Designing a minibinder against Alba

How does a small protein grip a surface where greasy side chains sit among polar and charged ones? That is the problem posed by this largely helical site on Alba, a DNA/RNA-binding protein from Methanococcaceae. A binder has to cover methionine, valine and leucine without leaving the neighbouring asparagines and arginine short of water or partners.

The target sequence is: MGANMTNSIYIGSKGTMNYVNAVMTLFNDPSVKEVILKARGKAIIKAIDVEEVLKNRVLTSVKVQNITLGTEILKNNTGKEINVSTIEIILINEETE

The starting binder, 83 residues long, is: DSEKLFKLARKVMEKNGISEALTNKEKLKEIKNDEEKQMDYFIENFRLIIKFLKKVIPITPKEEIRIFKFLFNFFEEQLKKLQ

Predicted starting complex, target first:
Amino acid sequence: MGANMTNSIYIGSKGTMNYVNAVMTLFNDPSVKEVILKARGKAIIKAIDVEEVLKNRVLTSVKVQNITLGTEILKNNTGKEINVSTIEIILINEETE
Amino acid sequence: DSEKLFKLARKVMEKNGISEALTNKEKLKEIKNDEEKQMDYFIENFRLIIKFLKKVIPITPKEEIRIFKFLFNFFEEQLKKLQ
Repeated sequence: MGANMTNSIYIGSKGTMNYVNAVMTLFNDPSVKEVILKARGKAIIKAIDVEEVLKNRVLTSVKVQNITLGTEILKNNTGKEINVSTIEIILINEETE
Repeated sequence: DSEKLFKLARKVMEKNGISEALTNKEKLKEIKNDEEKQMDYFIENFRLIIKFLKKVIPITPKEEIRIFKFLFNFFEEQLKKLQ
């Protein structure tokens, strides 16, 4: 029921424009109403950069609907547990035509 | 439908003297290792193309997205040719 209405992009090491293009690709599908940017740690800054570029420069009909902050417990490369900040940014495209 | 839109965008670029904006090898070489400059250059040209296209026809946000995807893929291909 809601599977085709939520589309997630995990922000990683690619350039900001690659993620901007990925969001644009998802919004090109008429069935996609929301796109969620998900990021952890240092990638959080890039997630914010992606959304600001979209909203202010590329597709001004895009709005940030919601931001959810959190924490994940991860293991580093030595097996040690660390707390990592997380963000989920929900984007909507308010233009329909 | 998308092909007709892309052909019109190309004609608009040619008429306004920006047909080589995303293929200028000297500019692409200048920015090939600077992601922020690549982004700024692409976005500025995308917005310029949309501006000129809107003077000729009304375009929808959906059509803007299609033009963005086409131009971005083309831009990425041009950058790859330098490597």

All structures and outcomes here come from computation, and none from experiment. The binder meets Alba with its third and fourth helices, and each round makes one replacement in the best design so far.

We begin with Glu77 to Asp, on the binder's fourth helix, where the glutamate has no lasting contact with Alba. Predicted binding resembles that of the starting design, so Glu77 stays. The aspartate finds no partner either, and a few contacts gained elsewhere make no evident difference.

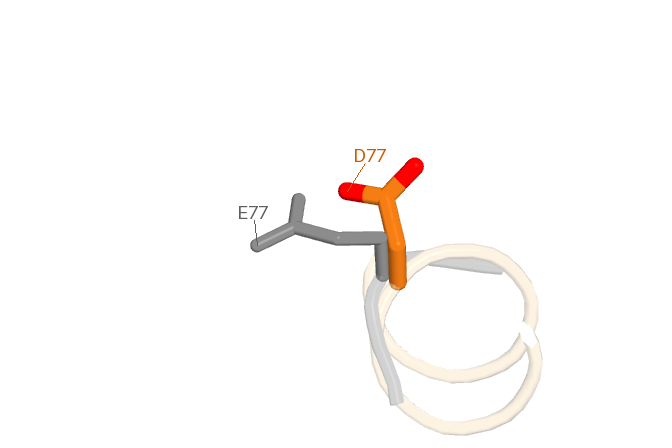
Glu77 to Asp, with the old side chain gray and the new one orange; target residues, blue in close-ups, are too distant to be drawn here. Each close-up shows one of several predicted models, with close polar atoms joined by dashes; some don't hold up in repeat predictions, and the text doesn't count them.

Lys69 to Leu changes a fourth-helix residue lying against Alba's Thr25 and Asn28. The predicted interaction suffers badly, and the variant has no reliable placement on the target. Both neighbours are polar, so they probably suit lysine's amine better than a branched hydrocarbon that cannot form hydrogen bonds.

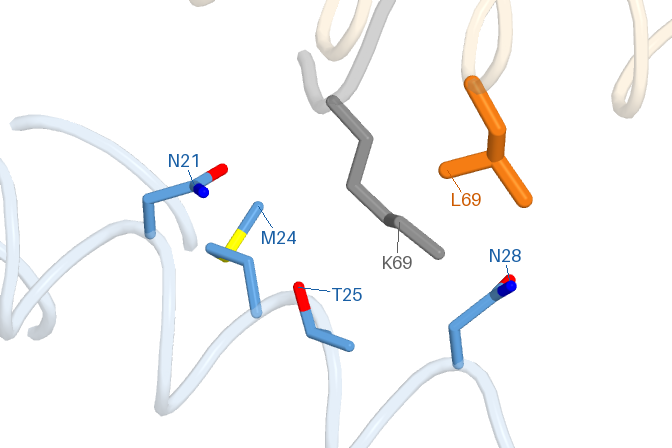
Lys69 to Leu, overlaid on the earlier pose beside target Asn21, Met24, Thr25 and Asn28.

One turn back, Ile65 to Trp alters a side chain nestled among target Met24, Phe27, Asn28 and Leu59. Relative to the best design so far, modelled binding deteriorates. The arrangement of the complex becomes uncertain, plausibly because the indole is too bulky for this mostly hydrophobic patch.

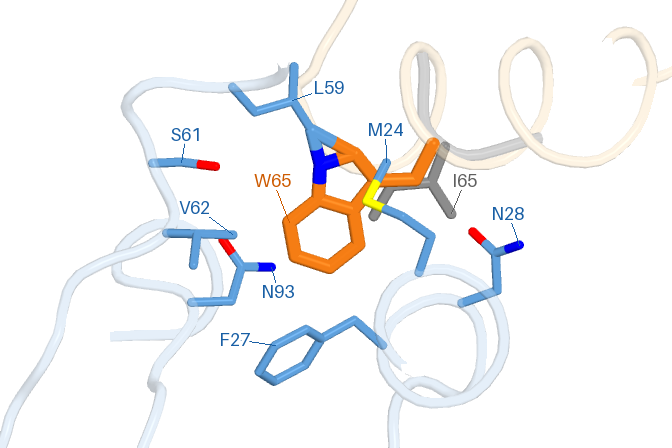
Ile65 to Trp, among target Met24, Phe27, Asn28 and Leu59.

On the third helix, Met39 to Ile replaces a residue touching Alba's Thr16, Met17 and Val53. The computed verdict is reduced binding. Isoleucine keeps Thr16 and Met17 but misses Val53, and binder Ile43 loses touch with Met17. A shorter, branched side chain seems less able to follow this surface.

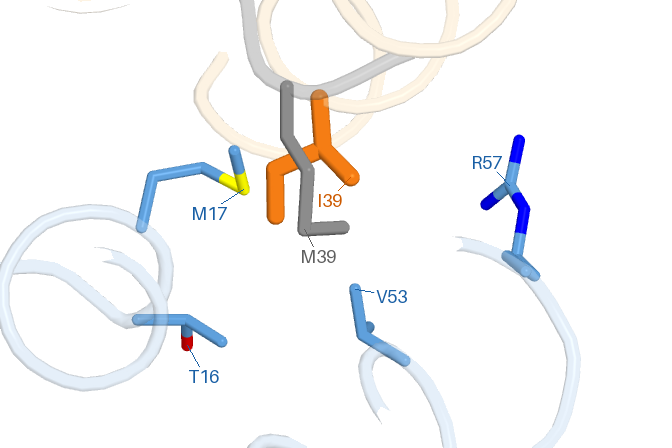
Met39 to Ile, with target Thr16, Met17, Val53 and Arg57.

Next door, Asp40 to Tyr exchanges an acid that forms a salt bridge with target Arg57 for an aromatic ring. In this variant, the predicted bond with Alba is weaker. No dependable geometry emerges, but the likely cost is the charge pairing, which neutral tyrosine cannot supply.

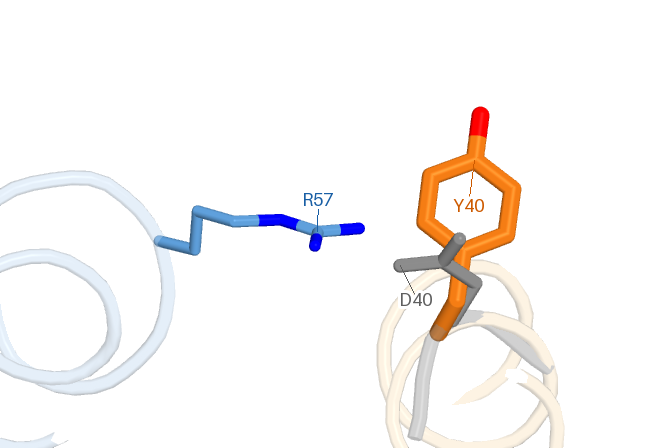
Asp40 to Tyr, overlaid on the earlier pose beside target Arg57.

Met39 to Trp returns to the methionine resting on target Thr16, Met17 and Val53. Modelled binding is severely impaired, and the binder's position is poorly defined. Taken with the isoleucine result, this suggests that methionine's slim, flexible shape matters beyond its hydrophobicity.

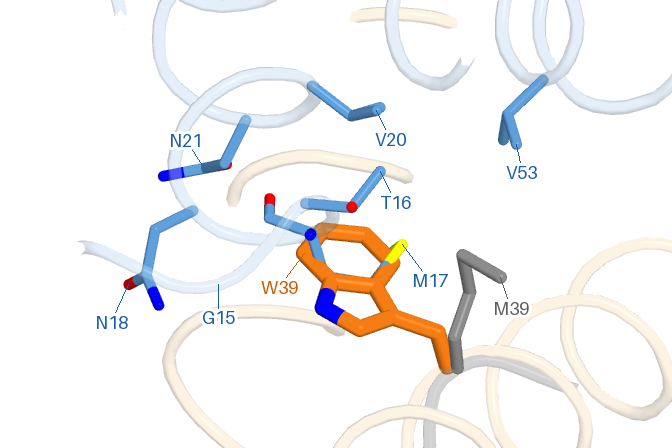
Met39 to Trp, overlaid on the earlier pose near target Thr16, Met17, Val20 and Val53.

Phe68 to His changes the fourth-helix ring that spans Alba's Met17, Val20, Asn21, Met24 and Val58. Predicted binding trails that of the best design so far, with no trustworthy contacts to inspect. Histidine is smaller and more polar, and presumably covers this greasy surface less well.

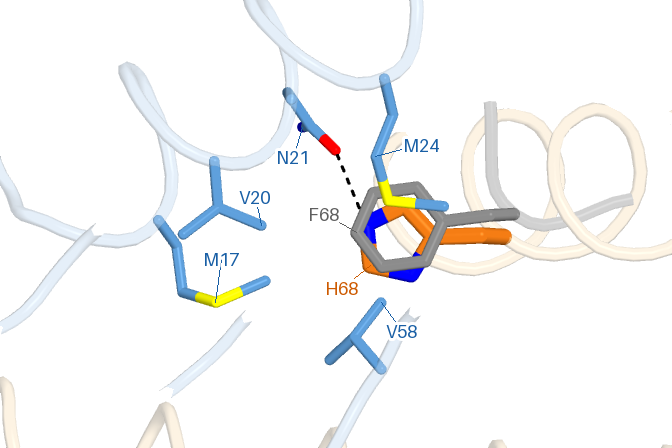
Phe68 to His, among target Met17, Val20, Asn21, Met24 and Val58.

Phe68 to Glu puts an acid against the same target methionines and valines. The computed interaction suffers greatly, and no clear binding mode remains. Stripping water from a carboxylate without offering a countercharge is expensive, which may be why glutamate fares worse than histidine.

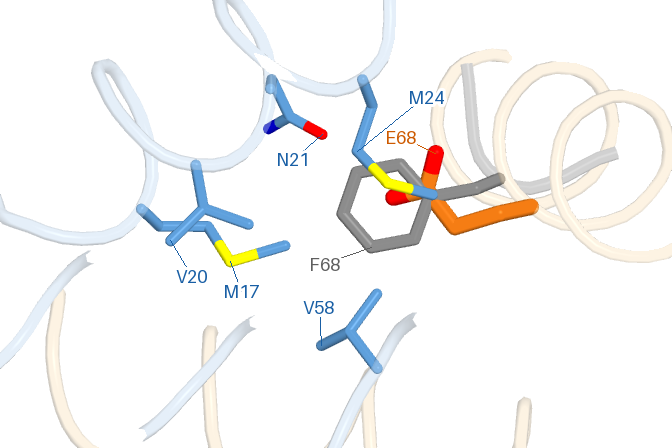
Phe68 to Glu, among target Met17, Val20, Asn21, Met24 and Val58.

Thr60 to Arg falls in the binder loop just before the fourth helix, where threonine makes no consistent contact with Alba. Predicted binding deteriorates sharply, and the docking becomes uncertain. The contacts do not explain this, although threonine often caps the start of a helix and might do so here.

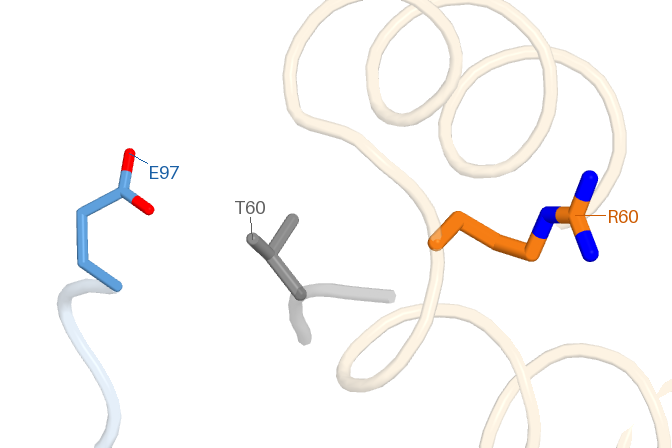
Thr60 to Arg, overlaid on the earlier pose near target Glu97.

Phe68 to Ile swaps the ring lying over target Met17, Val20, Asn21, Met24 and Val58 for an aliphatic group. The verdict is reduced binding in the prediction, with no settled complex. Isoleucine is thoroughly hydrophobic, so the position appears to need phenylalanine's broad, flat shape as well.

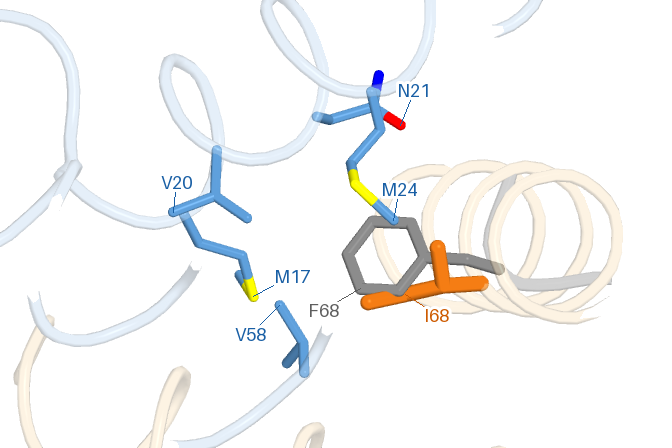
Phe68 to Ile, among target Met17, Val20, Asn21, Met24 and Val58.

Ile65 to Gln brings an amide to the spot where isoleucine meets Alba's Met24, Phe27, Asn28 and Leu59. The modelled bond with the target is far weaker, and the variant cannot be placed reliably. Glutamine is probably too polar for these neighbours. The starting sequence is still the best design so far.

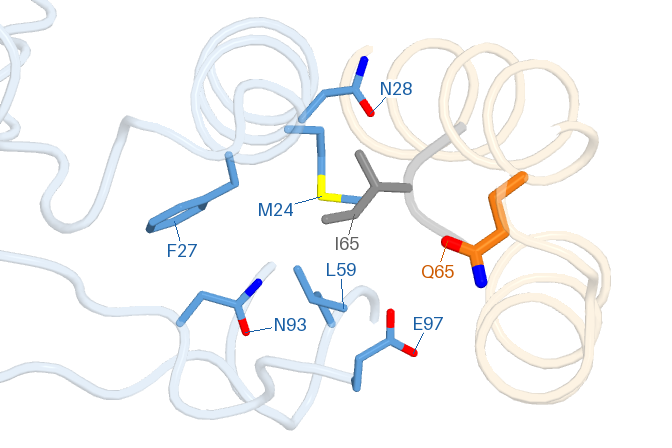
Ile65 to Gln, overlaid on the earlier pose among target Met24, Phe27, Asn28 and Leu59.

Phe72 to Tyr adds a hydroxyl to the fourth-helix ring that leans on target Met17 and Asn21. Predicted binding is greatly improved, and Tyr72 is carried forward. The ring keeps both partners, while new contacts appear near the start of the helix: binder Pro61 meets target Ser61, binder Lys62 hydrogen bonds to the backbone of target Phe27, and binder Glu64 rests on target Leu59.

A hydroxyl may suit the partly polar surroundings of Asn21, but no hydrogen bond from it to Alba is seen. The Pro61 and Glu64 contacts also appear with Asp77, to no benefit, so the contacts explain the gain only in part.

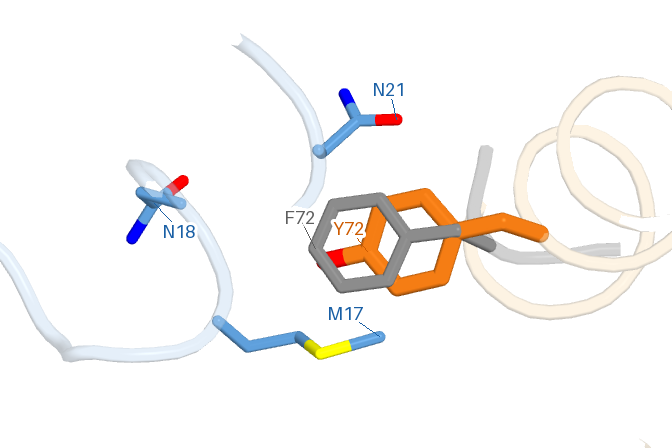
Phe72 to Tyr, beside target Met17, Asn18 and Asn21.

In the Tyr72 design, Met39 to Phe replaces a methionine that now touches Alba's Thr16 and Met17. Computed binding trails the best design so far by a wide margin. The ring sits on target Met17, Val20 and Val58, while binder Phe42 and Ile43 lose Met17 and binder Phe46 loses Val58. The rigid newcomer seems to make its contacts at its neighbours' expense.

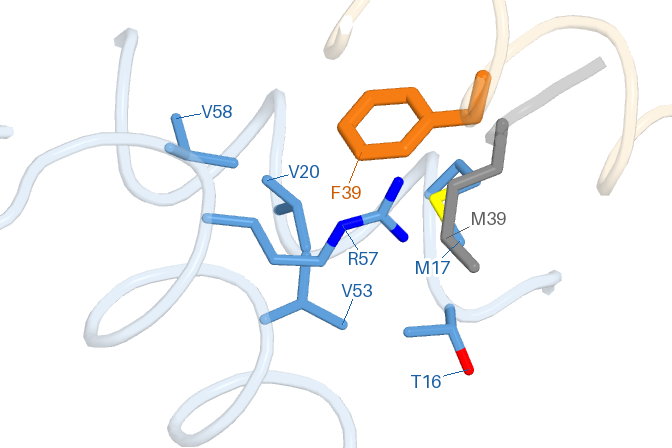
Met39 to Phe, with target Thr16, Met17, Val20 and Val58.

Ile43 to Tyr alters the third-helix residue tucked against target Met17, Arg57 and Val58. The predicted interaction suffers heavily, leaving no credible geometry. There is probably too little room here for a long ring with a polar tip.

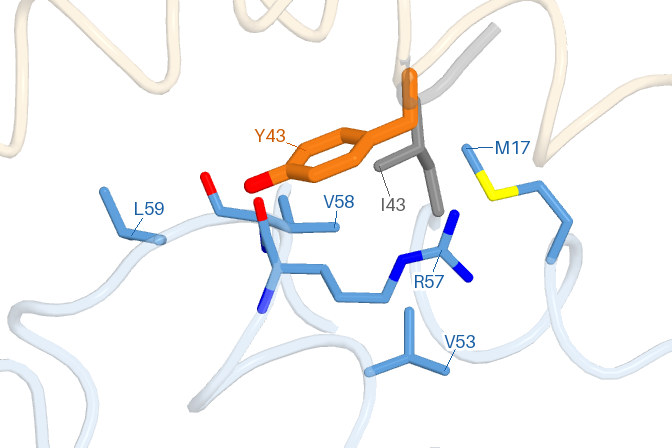
Ile43 to Tyr, overlaid on the earlier pose among target Met17, Arg57 and Val58.

Pro61 to Ser changes the start of the binder's fourth helix, where proline touches Alba's own Ser61. Against the best design so far, modelled binding deteriorates steeply, and the binder's placement is in doubt. Proline restricts the backbone, so serine may loosen the junction of loop and helix while also offering less nonpolar surface.

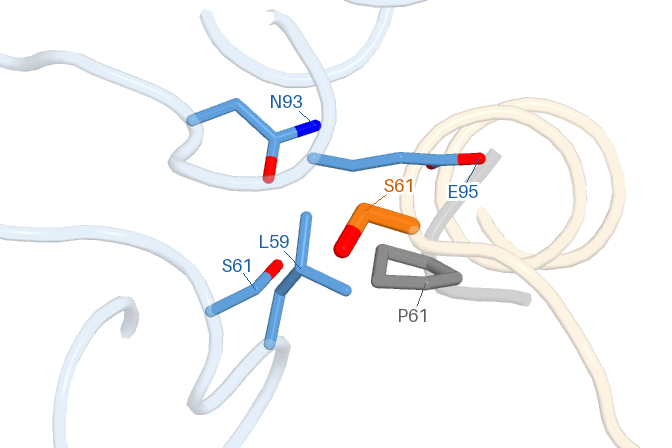
Binder Pro61 to Ser, overlaid on the earlier pose near target Leu59, Ser61, Asn93 and Glu95.

Glu64 to Gln neutralizes a fourth-helix side chain lying on target Leu59. The predicted verdict is improved binding, and Gln64 joins Tyr72 in the best design so far. Glutamine keeps the Leu59 contact, and binder Arg47 gains a hydrogen bond to the backbone of target Arg57. An amide is probably cheaper to hold against leucine than a carboxylate of similar size.

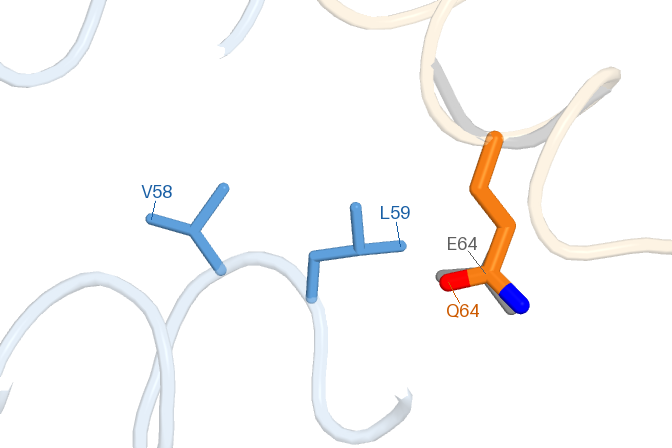
Glu64 to Gln, beside target Val58 and Leu59.

Ile65 to Leu moves a methyl branch within the side chain contacting Alba's Met24, Phe27, Asn28 and Leu59. The computed bond with the target is much weaker, and no well-defined complex results. Size and hydrophobicity hardly change, which points to a need for isoleucine's particular shape, consistent with the tryptophan and glutamine rounds.

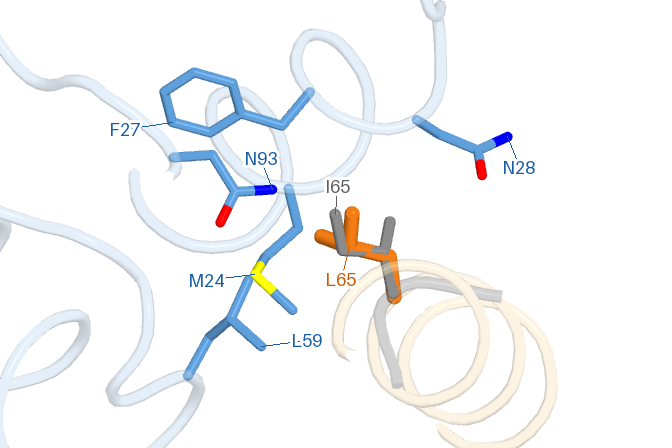
Ile65 to Leu, among target Met24, Phe27, Asn28 and Leu59.

Ile43 to Glu places a negative charge where isoleucine touches target Met17, Arg57 and Val58. Predicted binding is badly impaired, and the structure is too uncertain to read. Any attraction to the arginine is apparently outweighed by the loss of nonpolar packing against methionine and valine.

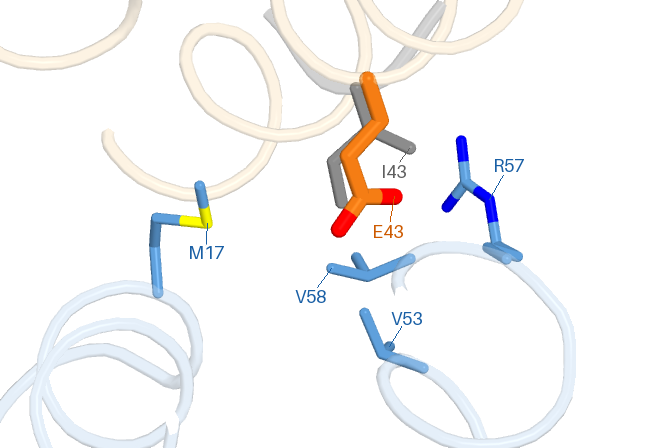
Ile43 to Glu, overlaid on the earlier pose among target Met17, Val53, Arg57 and Val58.

Glu35 to Ala trims a third-helix residue that only grazes Alba's Gly15. Modelled binding resembles that of the best design so far, and Glu35 is retained. Alanine makes no persistent contact, suggesting that this peripheral position contributes little.

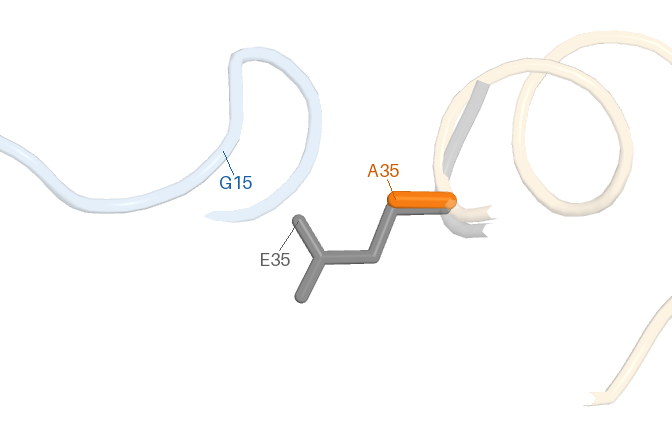
Glu35 to Ala, near target Gly15.

The best design overall carries Phe72 to Tyr and Glu64 to Gln. It is predicted to bind far better than the starting design, and its interface is modelled with confidence.

Its sequence is: DSEKLFKLARKVMEKNGISEALTNKEKLKEIKNDEEKQMDYFIENFRLIIKFLKKVIPITPKEQIRIFKFLYNFFEEQLKKLQ

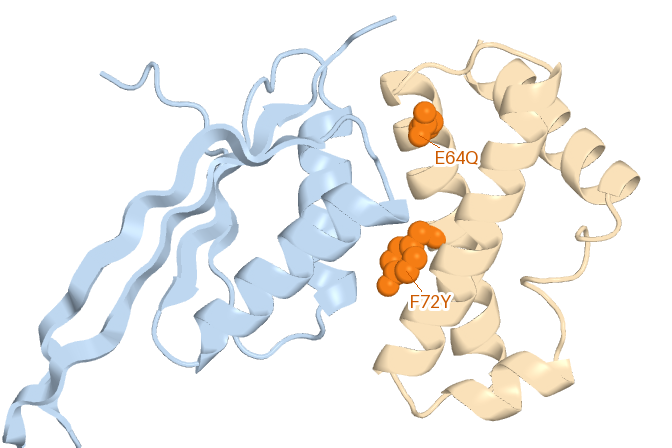
The final complex, with Alba pale blue, the binder pale orange, and the changed side chains Gln64 and Tyr72 as orange spheres.

For this face of Alba, the predictions favor a closely fitted hydrophobic centre. On the binder's third helix, flexible Met39 and compact Ile43, supported by Phe42 and Phe46, cover target Met17 and Val58. On the fourth, beta-branched Ile65 fits against target Met24, Phe27 and Leu59, and the flat, nonpolar ring of Phe68 bridges Met17, Met24 and Val58.

Around that centre, they favor more polar side chains: an acid at binder position 40 for target Arg57, Arg47 reaching the backbone of target Asn56 and Arg57, and Lys69, which in the final model hydrogen bonds to target Asn21 and Thr25. Tyrosine is preferred at binder position 72 and a neutral amide at 64, with Thr60 and Pro61 kept at the entrance to the fourth helix. The predictions argue against polar or charged groups at the central positions 43, 65 and 68, against larger rings or altered branching where methionine and isoleucine already fit, and against trading the binder's Asp40 or Lys69 for something greasier.